# Shaping a nanobody against a Sphingobacterium thioredoxin

The target is a thiol reductase thioredoxin from Sphingobacterium, a member of a family of small proteins known for thiol-disulfide exchange.

Target sequence: MARIIKFEKNDCAPCAQVSAYLDQKGIQYETVNPFDEPDLAARFKIRTVPTVIVLENEEIQHRIIGFKPEELAAIAL

Starting nanobody: ELQLVESGGGLVQAGGSLTVSCAASGFPVSKLAMGWSRQAPGKERELVAMILSDGSTRYADTVEGRFTISRDNAKNTLYLQMNSLKPEDTAMYYCVAAKRVGESSNSPSELYWGQGTQVTVSG

Computed backbone of the complex, before any changes:
């Protein structure tokens, strides 16, 4: 089972585009604001929003920075 | 590279006022989304105020009506004016910023944190 975390902030157009893509594909994900969770952001080395992290067995399989539909498509498979 | 340095924290009596500052260097504050986050001892982080590049502001319910976020573009500095302070406002206050890395509205934003300034409200 993959754990999917979308790092985002409020009033972020590309964050909304990532959410719309994931929602349209029926992909479940957690949402984290790195300003509210700086320790989690540091753990995953998040310096940019949006960033989607895909974990399997607690290891990062994908790190998708920005709204990149071609990279997000890999999650849907 | 954008850097953020907070100052102005200190000890203040309940009901008092205090202003904390965040000096930015390396990028104009007028082009940033900026804000203040706080963490009280043993509590989770709380984003208390944001000011967007267009000047619009947002506040957490816990501070609305008491705190005012502002910036001075000439001094490249963000401020948080805190009035009617309560012991519950005691926290480390962090300056935060998001900088868009391109010209498109679809461009991602880079994130920045300061090191924090302590505010202690007694009484």
């Amino acid at each position: 089972m993959a754990r999917i975390i979308k790092f985002e902030k409020n009033d972020c157009a590309p964050c909304a585009q990532v959410s719309a893509y994931l929602d349209q594909k029926g992909i479940q994900y957690e949402t984290v604001n790195p300003f509210d969770e700086p320790d989690l952001a540091a753990r995953f080395k998040i310096r940019t929003v949006p960033t989607v992290i895909v974990l399997e067995n607690e290891e990062i399989q994908h790190r998708i920075i920005g709204f990149k539909p071609e990279e997000l498509a890999a999650i849907a498979l | 590279e954008l850097q953020l340095v907070e100052s102005g924290g200190g000890l203040v009596q309940a009901g008092g006022s205090l202003t904390v500052s965040c000096a930015a260097s390396g990028f104009p504050v007028s082009k940033l989304a900026m804000g203040w986050s706080r963490q009280a001892p043993g509590k989770e982080r709380e984003l208390v105020a944001m000011i967007l590049s267009d000047g619009s502001t947002r506040y957490a319910d816990t501070v609305e009506g008491r705190f005012t976020i502002s910036r001075d573009n000439a001094k490249n500095t963000l401020y948080l004016q805190m009035n009617s302070l309560k012991p519950e406002d005691t926290a480390m206050y962090y300056c935060v910023a998001a900088k868009r890395v391109g010209e498109s509205s679809n461009s991602p934003s880079e994130l920045y944190w300061g090191q924090g300034t302590q505010v202690t409200v007694s009484g």

The site is mostly loops, including the target's K9 to C12, N33 to D36 and I46 to P50, with helical residues such as P14 and Q17 alongside. The nanobody initially meets it largely through its third binding loop, CDR3. Numbering runs sequentially along each chain and follows no antibody scheme.

Nothing here has been measured: the structures and the effects on binding are all computed. Each step mutates the best design so far, the incumbent, and is compared with it.

## CDR3 and the target's loops

Is the pair N106D and L111H likely to hurt the interaction? Yes, the prediction is far worse. In the incumbent, the binder's L111 nestles against the target's P34, F35, R47, T48 and V49, while N106 only grazes P14 and Q17. The variant cannot be placed reliably on the target. Polar histidine may suit that greasy patch poorly, but the two mutations cannot be judged separately.

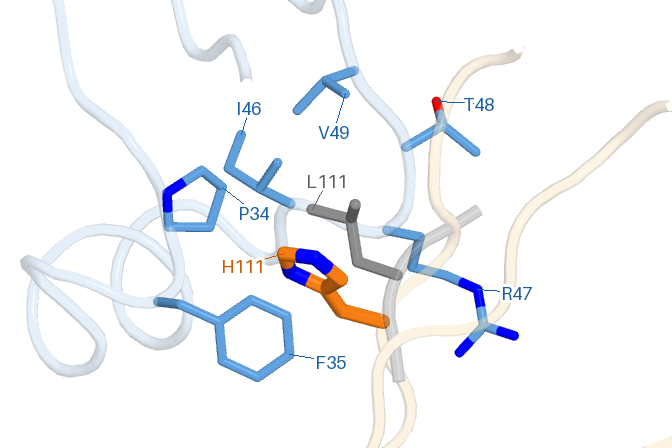
L111H beside the target's P34, F35 and I46 to V49, with the old side chain gray, the new one orange and target residues blue. In every panel, a dashed line is a polar contact in that particular model; the text counts only contacts that most of the models share.

Does Y112R hurt or help? It hurts predicted binding. The binder's Y112 only brushes the target's F35, yet with arginine there is no dependable bound arrangement. Such a light contact does not explain the loss, though a new positive charge near the target's R47 could be unwelcome.

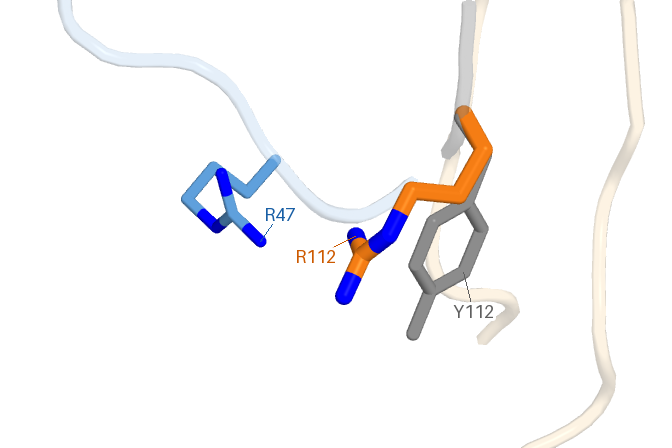
Y112R with the target's R47.

Would S109T leave the nanobody binding any differently? Yes, it is expected to bind far more weakly. The binder's S109 makes a backbone-to-backbone hydrogen bond with the target's V49, and the threonine variant finds no convincing fit. Threonine branches right next to the backbone, so its extra methyl group may crowd that pairing.

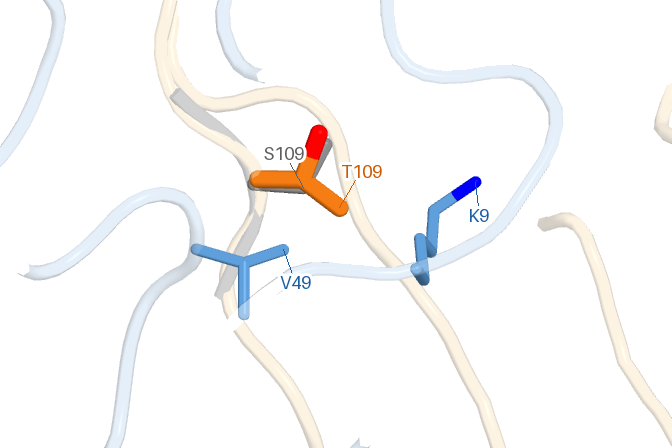
S109T with the target's K9 and V49.

Is binding lost with A98V and N106T together? Yes, modelled binding declines steeply. The binder's A98 rests against the target's K9, and N106 skims P14 and Q17. Valine might be too bulky beside K9, but the variant's placement is uncertain and either mutation could be responsible. The starting design remains the incumbent.

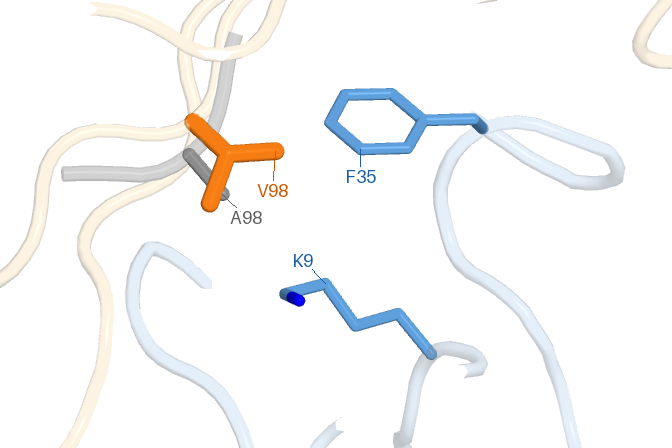
A98V with the target's K9 and F35.

## CDR1 and CDR2 opposite K9 and D11

Is there any binding penalty from A33D? None; the prediction is a gain, and the mutation is carried forward. Alanine at this CDR1 position hardly reaches the target's K9, whereas aspartate forms a salt bridge with it. Giving the positive lysine a negative partner is the likely source of the improvement.

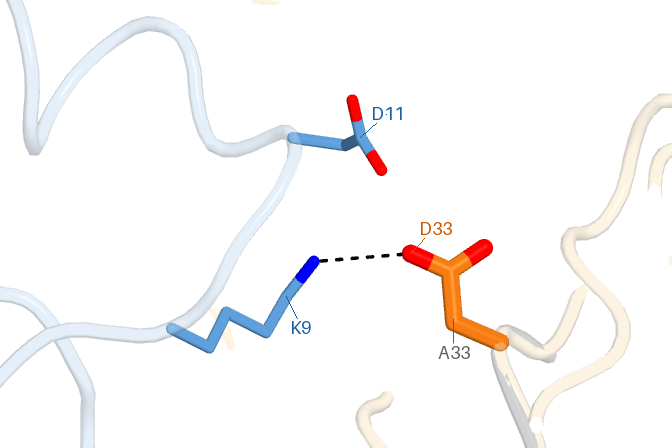
A33D with the target's K9 and D11.

What does R58Q mean for binding? Computed binding is about the same, so the incumbent keeps arginine. At this stage R58, in CDR2, makes only glancing contact with the target's N10 and D11. Glutamine hydrogen-bonds to D11, but a bond like this may do little more than replace one with water.

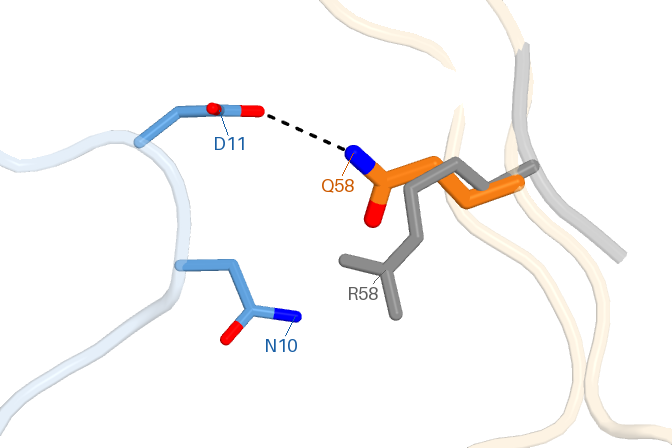
R58Q with the target's N10 and D11.

## CDR3 along R47 and V49

Are S109F and L111I together likely to harm the interaction? No, they are predicted to help, and both enter the incumbent. The binder's F109 keeps the backbone bond to the target's V49 and adds packing against K9 and C12. I111 retains leucine's contacts, and the framework's W113 now meets the target's P38. This step alone cannot divide the credit.

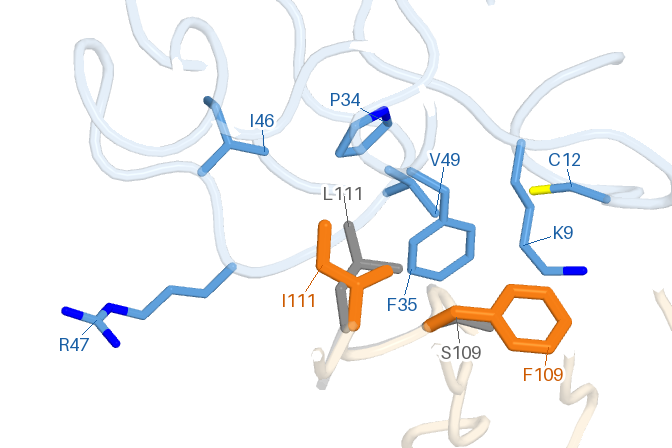
S109F and L111I among the target's K9, C12, P34, F35, I46, R47 and V49.

Does the reversal I111L hurt or help? It helps in the model, and leucine is carried forward. Both isomers lie against the target's P34, F35, R47 and V49 and bond to the backbone of R47, so the contacts do not explain the preference. The new incumbent differs from the A33D design only by S109F, which shows that phenylalanine is a predicted gain in itself.

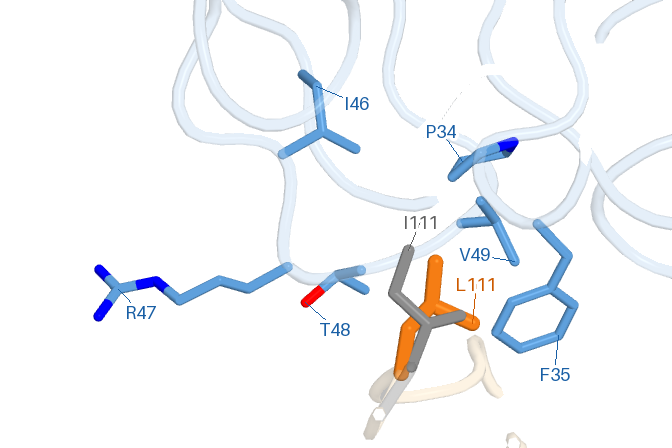
I111L with the target's P34, F35 and I46 to V49.

## Around F35 and D11

Would A97F change how the nanobody binds? Yes, predicted binding is far weaker. At the base of CDR3, alanine and phenylalanine alike scarcely touch the target's F35. The losses appear elsewhere: the framework's S37 and L47 lose their hydrogen bonds to the target's F35 and D36, and the binder's D33 stops packing against K9. The ring probably displaces its surroundings.

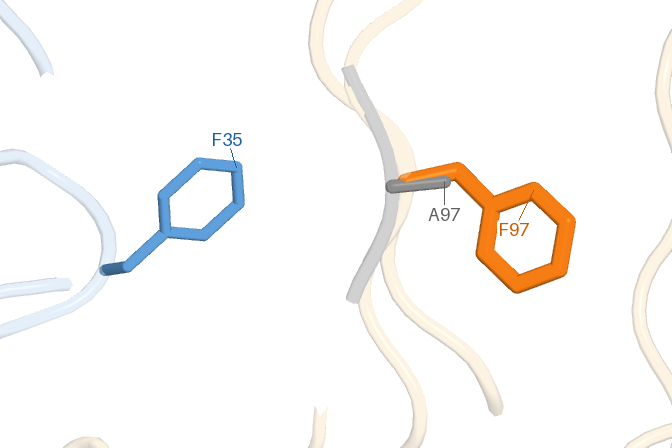
A97F with the target's F35.

Is binding lost with L52T and F109M? No, it is predicted to be preserved, though with no gain the incumbent stays. Threonine in CDR2 leans on the target's D11 as leucine does. Methionine keeps the backbone bond to V49 but lacks the ring's packing against K9 and C12. Another large nonpolar side chain may therefore serve at 109, unless L52T is masking a cost.

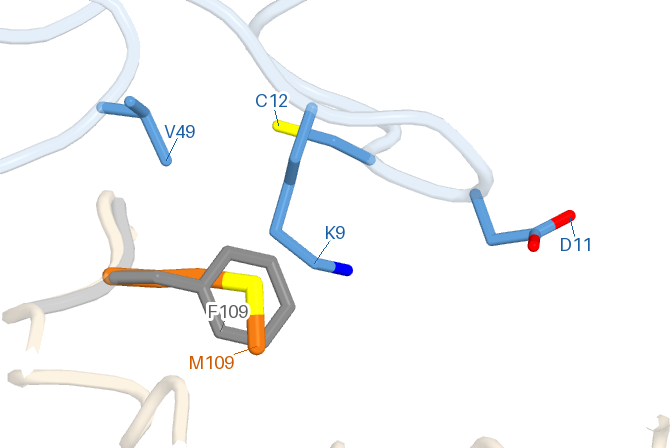
F109M with the target's K9, D11, C12 and V49.

## CDR3 beside the P14 helix

Does N106P carry a penalty? None is predicted, and no bonus either, so asparagine stays. The binder's N106 now rests on the target's Q17, and proline extends that contact to A13 and P14. Touching more of the helix does not automatically make a better design.

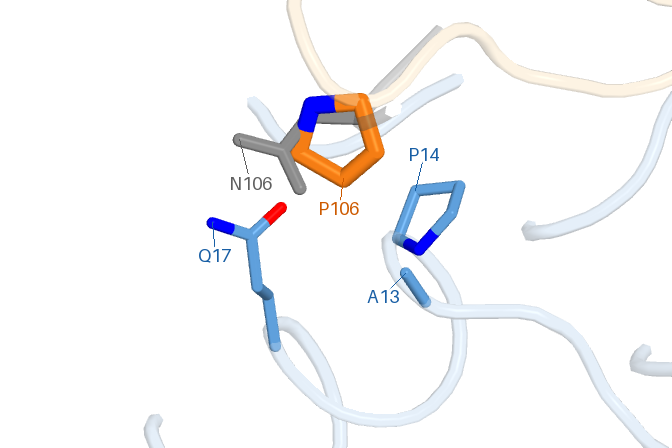
N106P with the target's A13, P14 and Q17.

What is the consequence of S107I? Modelled binding is sharply reduced. Neither side chain does more than graze the target's P14, but the neighbouring contacts change. The binder's N106 leaves Q17, P108 moves from T48 to G66, and L111 picks up T48. This suggests that bulky, branched isoleucine pushes the loop into a less favorable position.

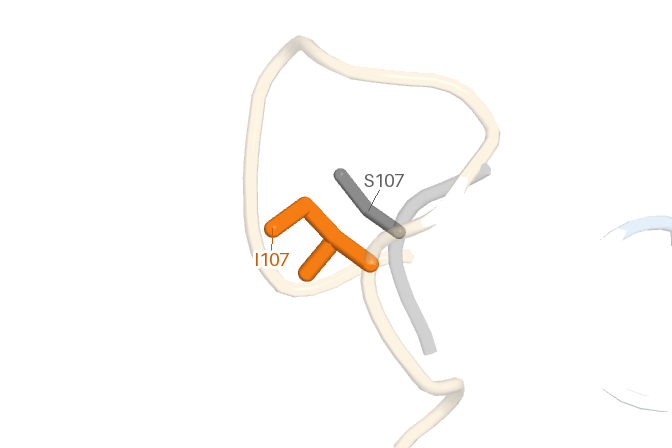
S107I, with no target residue near enough to be drawn.

## CDR3 side chains from C12 to F35

Is F109A likely to hurt the interaction? Yes, and by a wide predicted margin. Alanine preserves the backbone bond to the target's V49 but gives up the packing against K9 and C12, and the binder's D33 also loses its packing on K9. The backbone bond apparently cannot make up for the missing side chain.

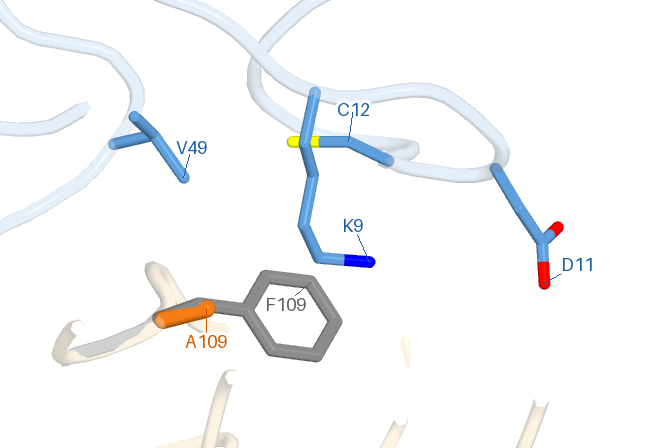
F109A with the target's K9, D11, C12 and V49.

Do R58Y and L111T help or hurt? Together they badly hurt computed binding. In this incumbent the binder's R58 forms a salt bridge with the target's D11, while tyrosine makes no lasting contact. T111 keeps the backbone bond and still meets F35 and V49, but no longer packs against P34 or R47. The binder's N106 also leaves Q17. Either mutation, or both, could account for the drop.

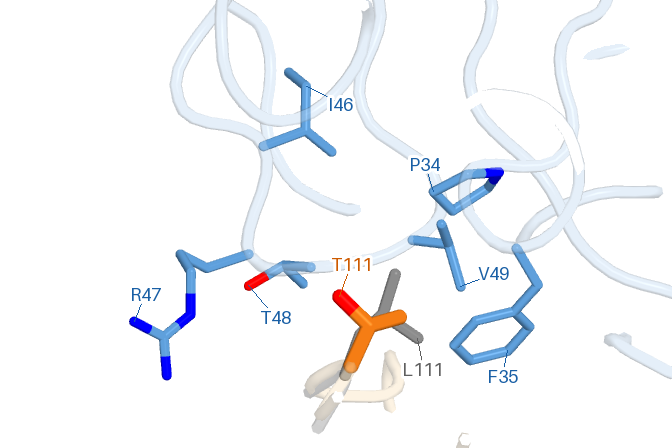
L111T with the target's P34, F35 and I46 to V49.

Would L111E make any difference? Yes, much weaker binding is expected. Glutamate holds on to the target's F35 and R47, backbone bond included, but loses P34 and V49, and the binder's N106 again parts from Q17. No salt bridge with R47 appears. The likely problem is a charge placed against a largely nonpolar surface, where it must shed water for little return.

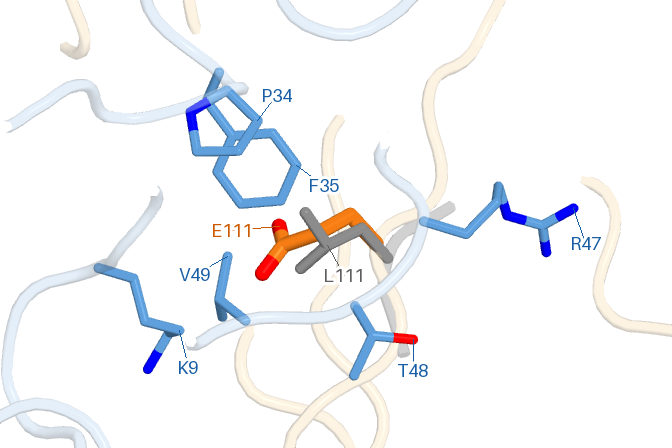
L111E with the target's K9, P34, F35 and R47 to V49.

Is binding lost with A97Y? Yes, it falls a long way in the prediction. Tyrosine, like alanine, only brushes the target's F35. As with phenylalanine, the hydrogen bonds from the binder's S37 and L47 disappear, and here L52 also leaves D11. The binder's R45 gains a backbone hydrogen bond to D39 and R58 a salt bridge with D36, but E44 ends up near the like-charged D39. The nanobody seems to shift to accommodate the ring.

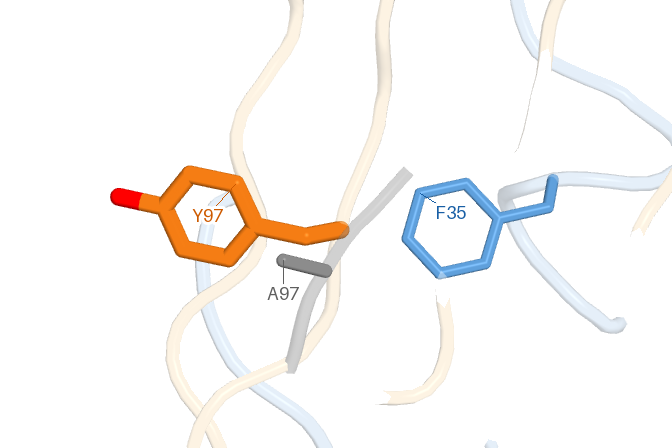
A97Y with the target's F35.

Is there a cost to A97V? The model shows neither cost nor benefit, and the incumbent keeps alanine. Valine has the same marginal contact with the target's F35. Set beside the aromatic variants, this suggests that the binder's position 97 has room for a small increase in size but not for a ring.

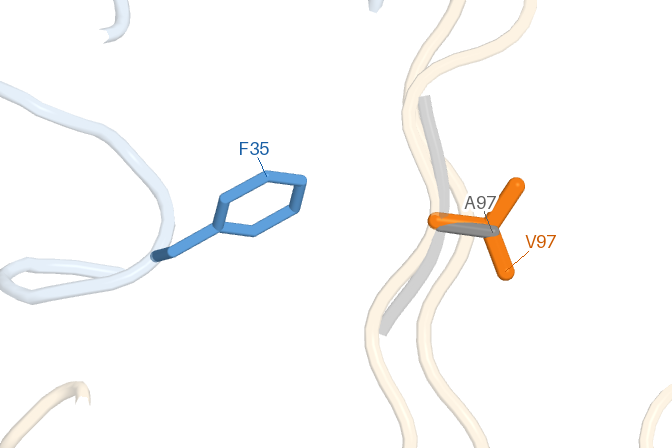
A97V with the target's F35.

How does F109N affect binding? Predicted binding is greatly reduced. Asparagine keeps the backbone bond to the target's V49 and still lies against K9, but loses C12. That loss is unlikely to be the whole story, since the methionine variant also lacks the contact and holds its ground. Asparagine's smaller size and polarity are a more consistent explanation.

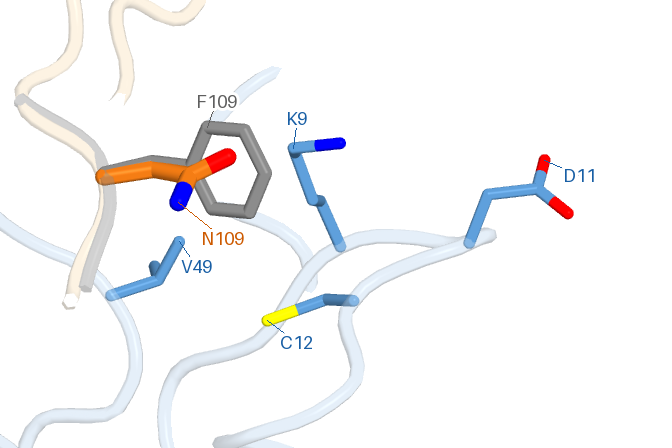
F109N with the target's K9, D11, C12 and V49.

Is combining A97V with L111K likely to hurt? Yes, the computed result is far worse, and the incumbent stands. The variant has no trustworthy placement to compare with leucine's seat on the target's P34, F35, R47 and V49. Because A97V alone is about neutral, lysine is the probable cause, bringing a positive charge to a greasy patch beside an arginine.

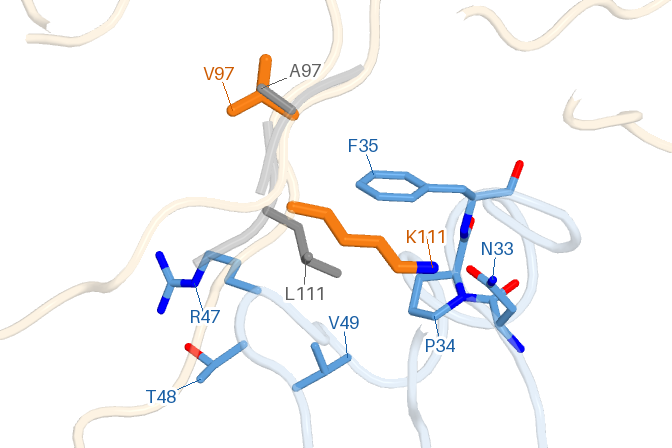
L111K and A97V laid onto the earlier design's pose, with the target's N33 to F35 and R47 to V49.

## The whole interface

The best design overall carries A33D and S109F, with leucine restored at 111. It is predicted to bind far better than the starting nanobody, and its interface is modelled with confidence.

Final nanobody: ELQLVESGGGLVQAGGSLTVSCAASGFPVSKLDMGWSRQAPGKERELVAMILSDGSTRYADTVEGRFTISRDNAKNTLYLQMNSLKPEDTAMYYCVAAKRVGESSNSPFELYWGQGTQVTVSG

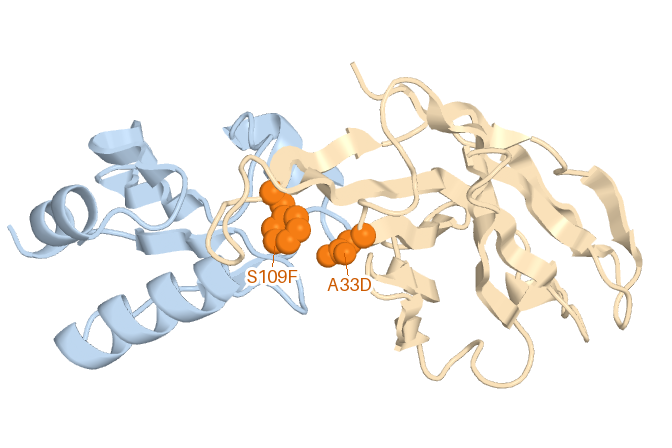
The final complex, with the target pale blue, the binder pale orange and the side chains changed by A33D and S109F as orange spheres.

The predictions favor a CDR3 that pairs its backbone with the target's R47 and V49 and sets nonpolar side chains alongside. At binder position 111 that means leucine, covering the target's P34, F35 and V49. Isoleucine does less well, and every variant with a polar or charged residue there fares far worse. Position 109 does best with a large hydrophobic residue: phenylalanine against K9 and C12, or possibly methionine.

Around this core, the predictions favor aspartate at binder position 33 to pair with the target's K9. The binder's R58 and L52 meet D11, although some substitutions there appear tolerated. Its V96, A98 and W113 pack around F35, while S37 and L47 add framework hydrogen bonds to the same target loop.

The changes to avoid include aromatic rings at binder position 97, isoleucine at 107 and arginine at 112. These positions hardly touch the target, yet changing them can cost predicted binding, probably by disturbing the residues that do.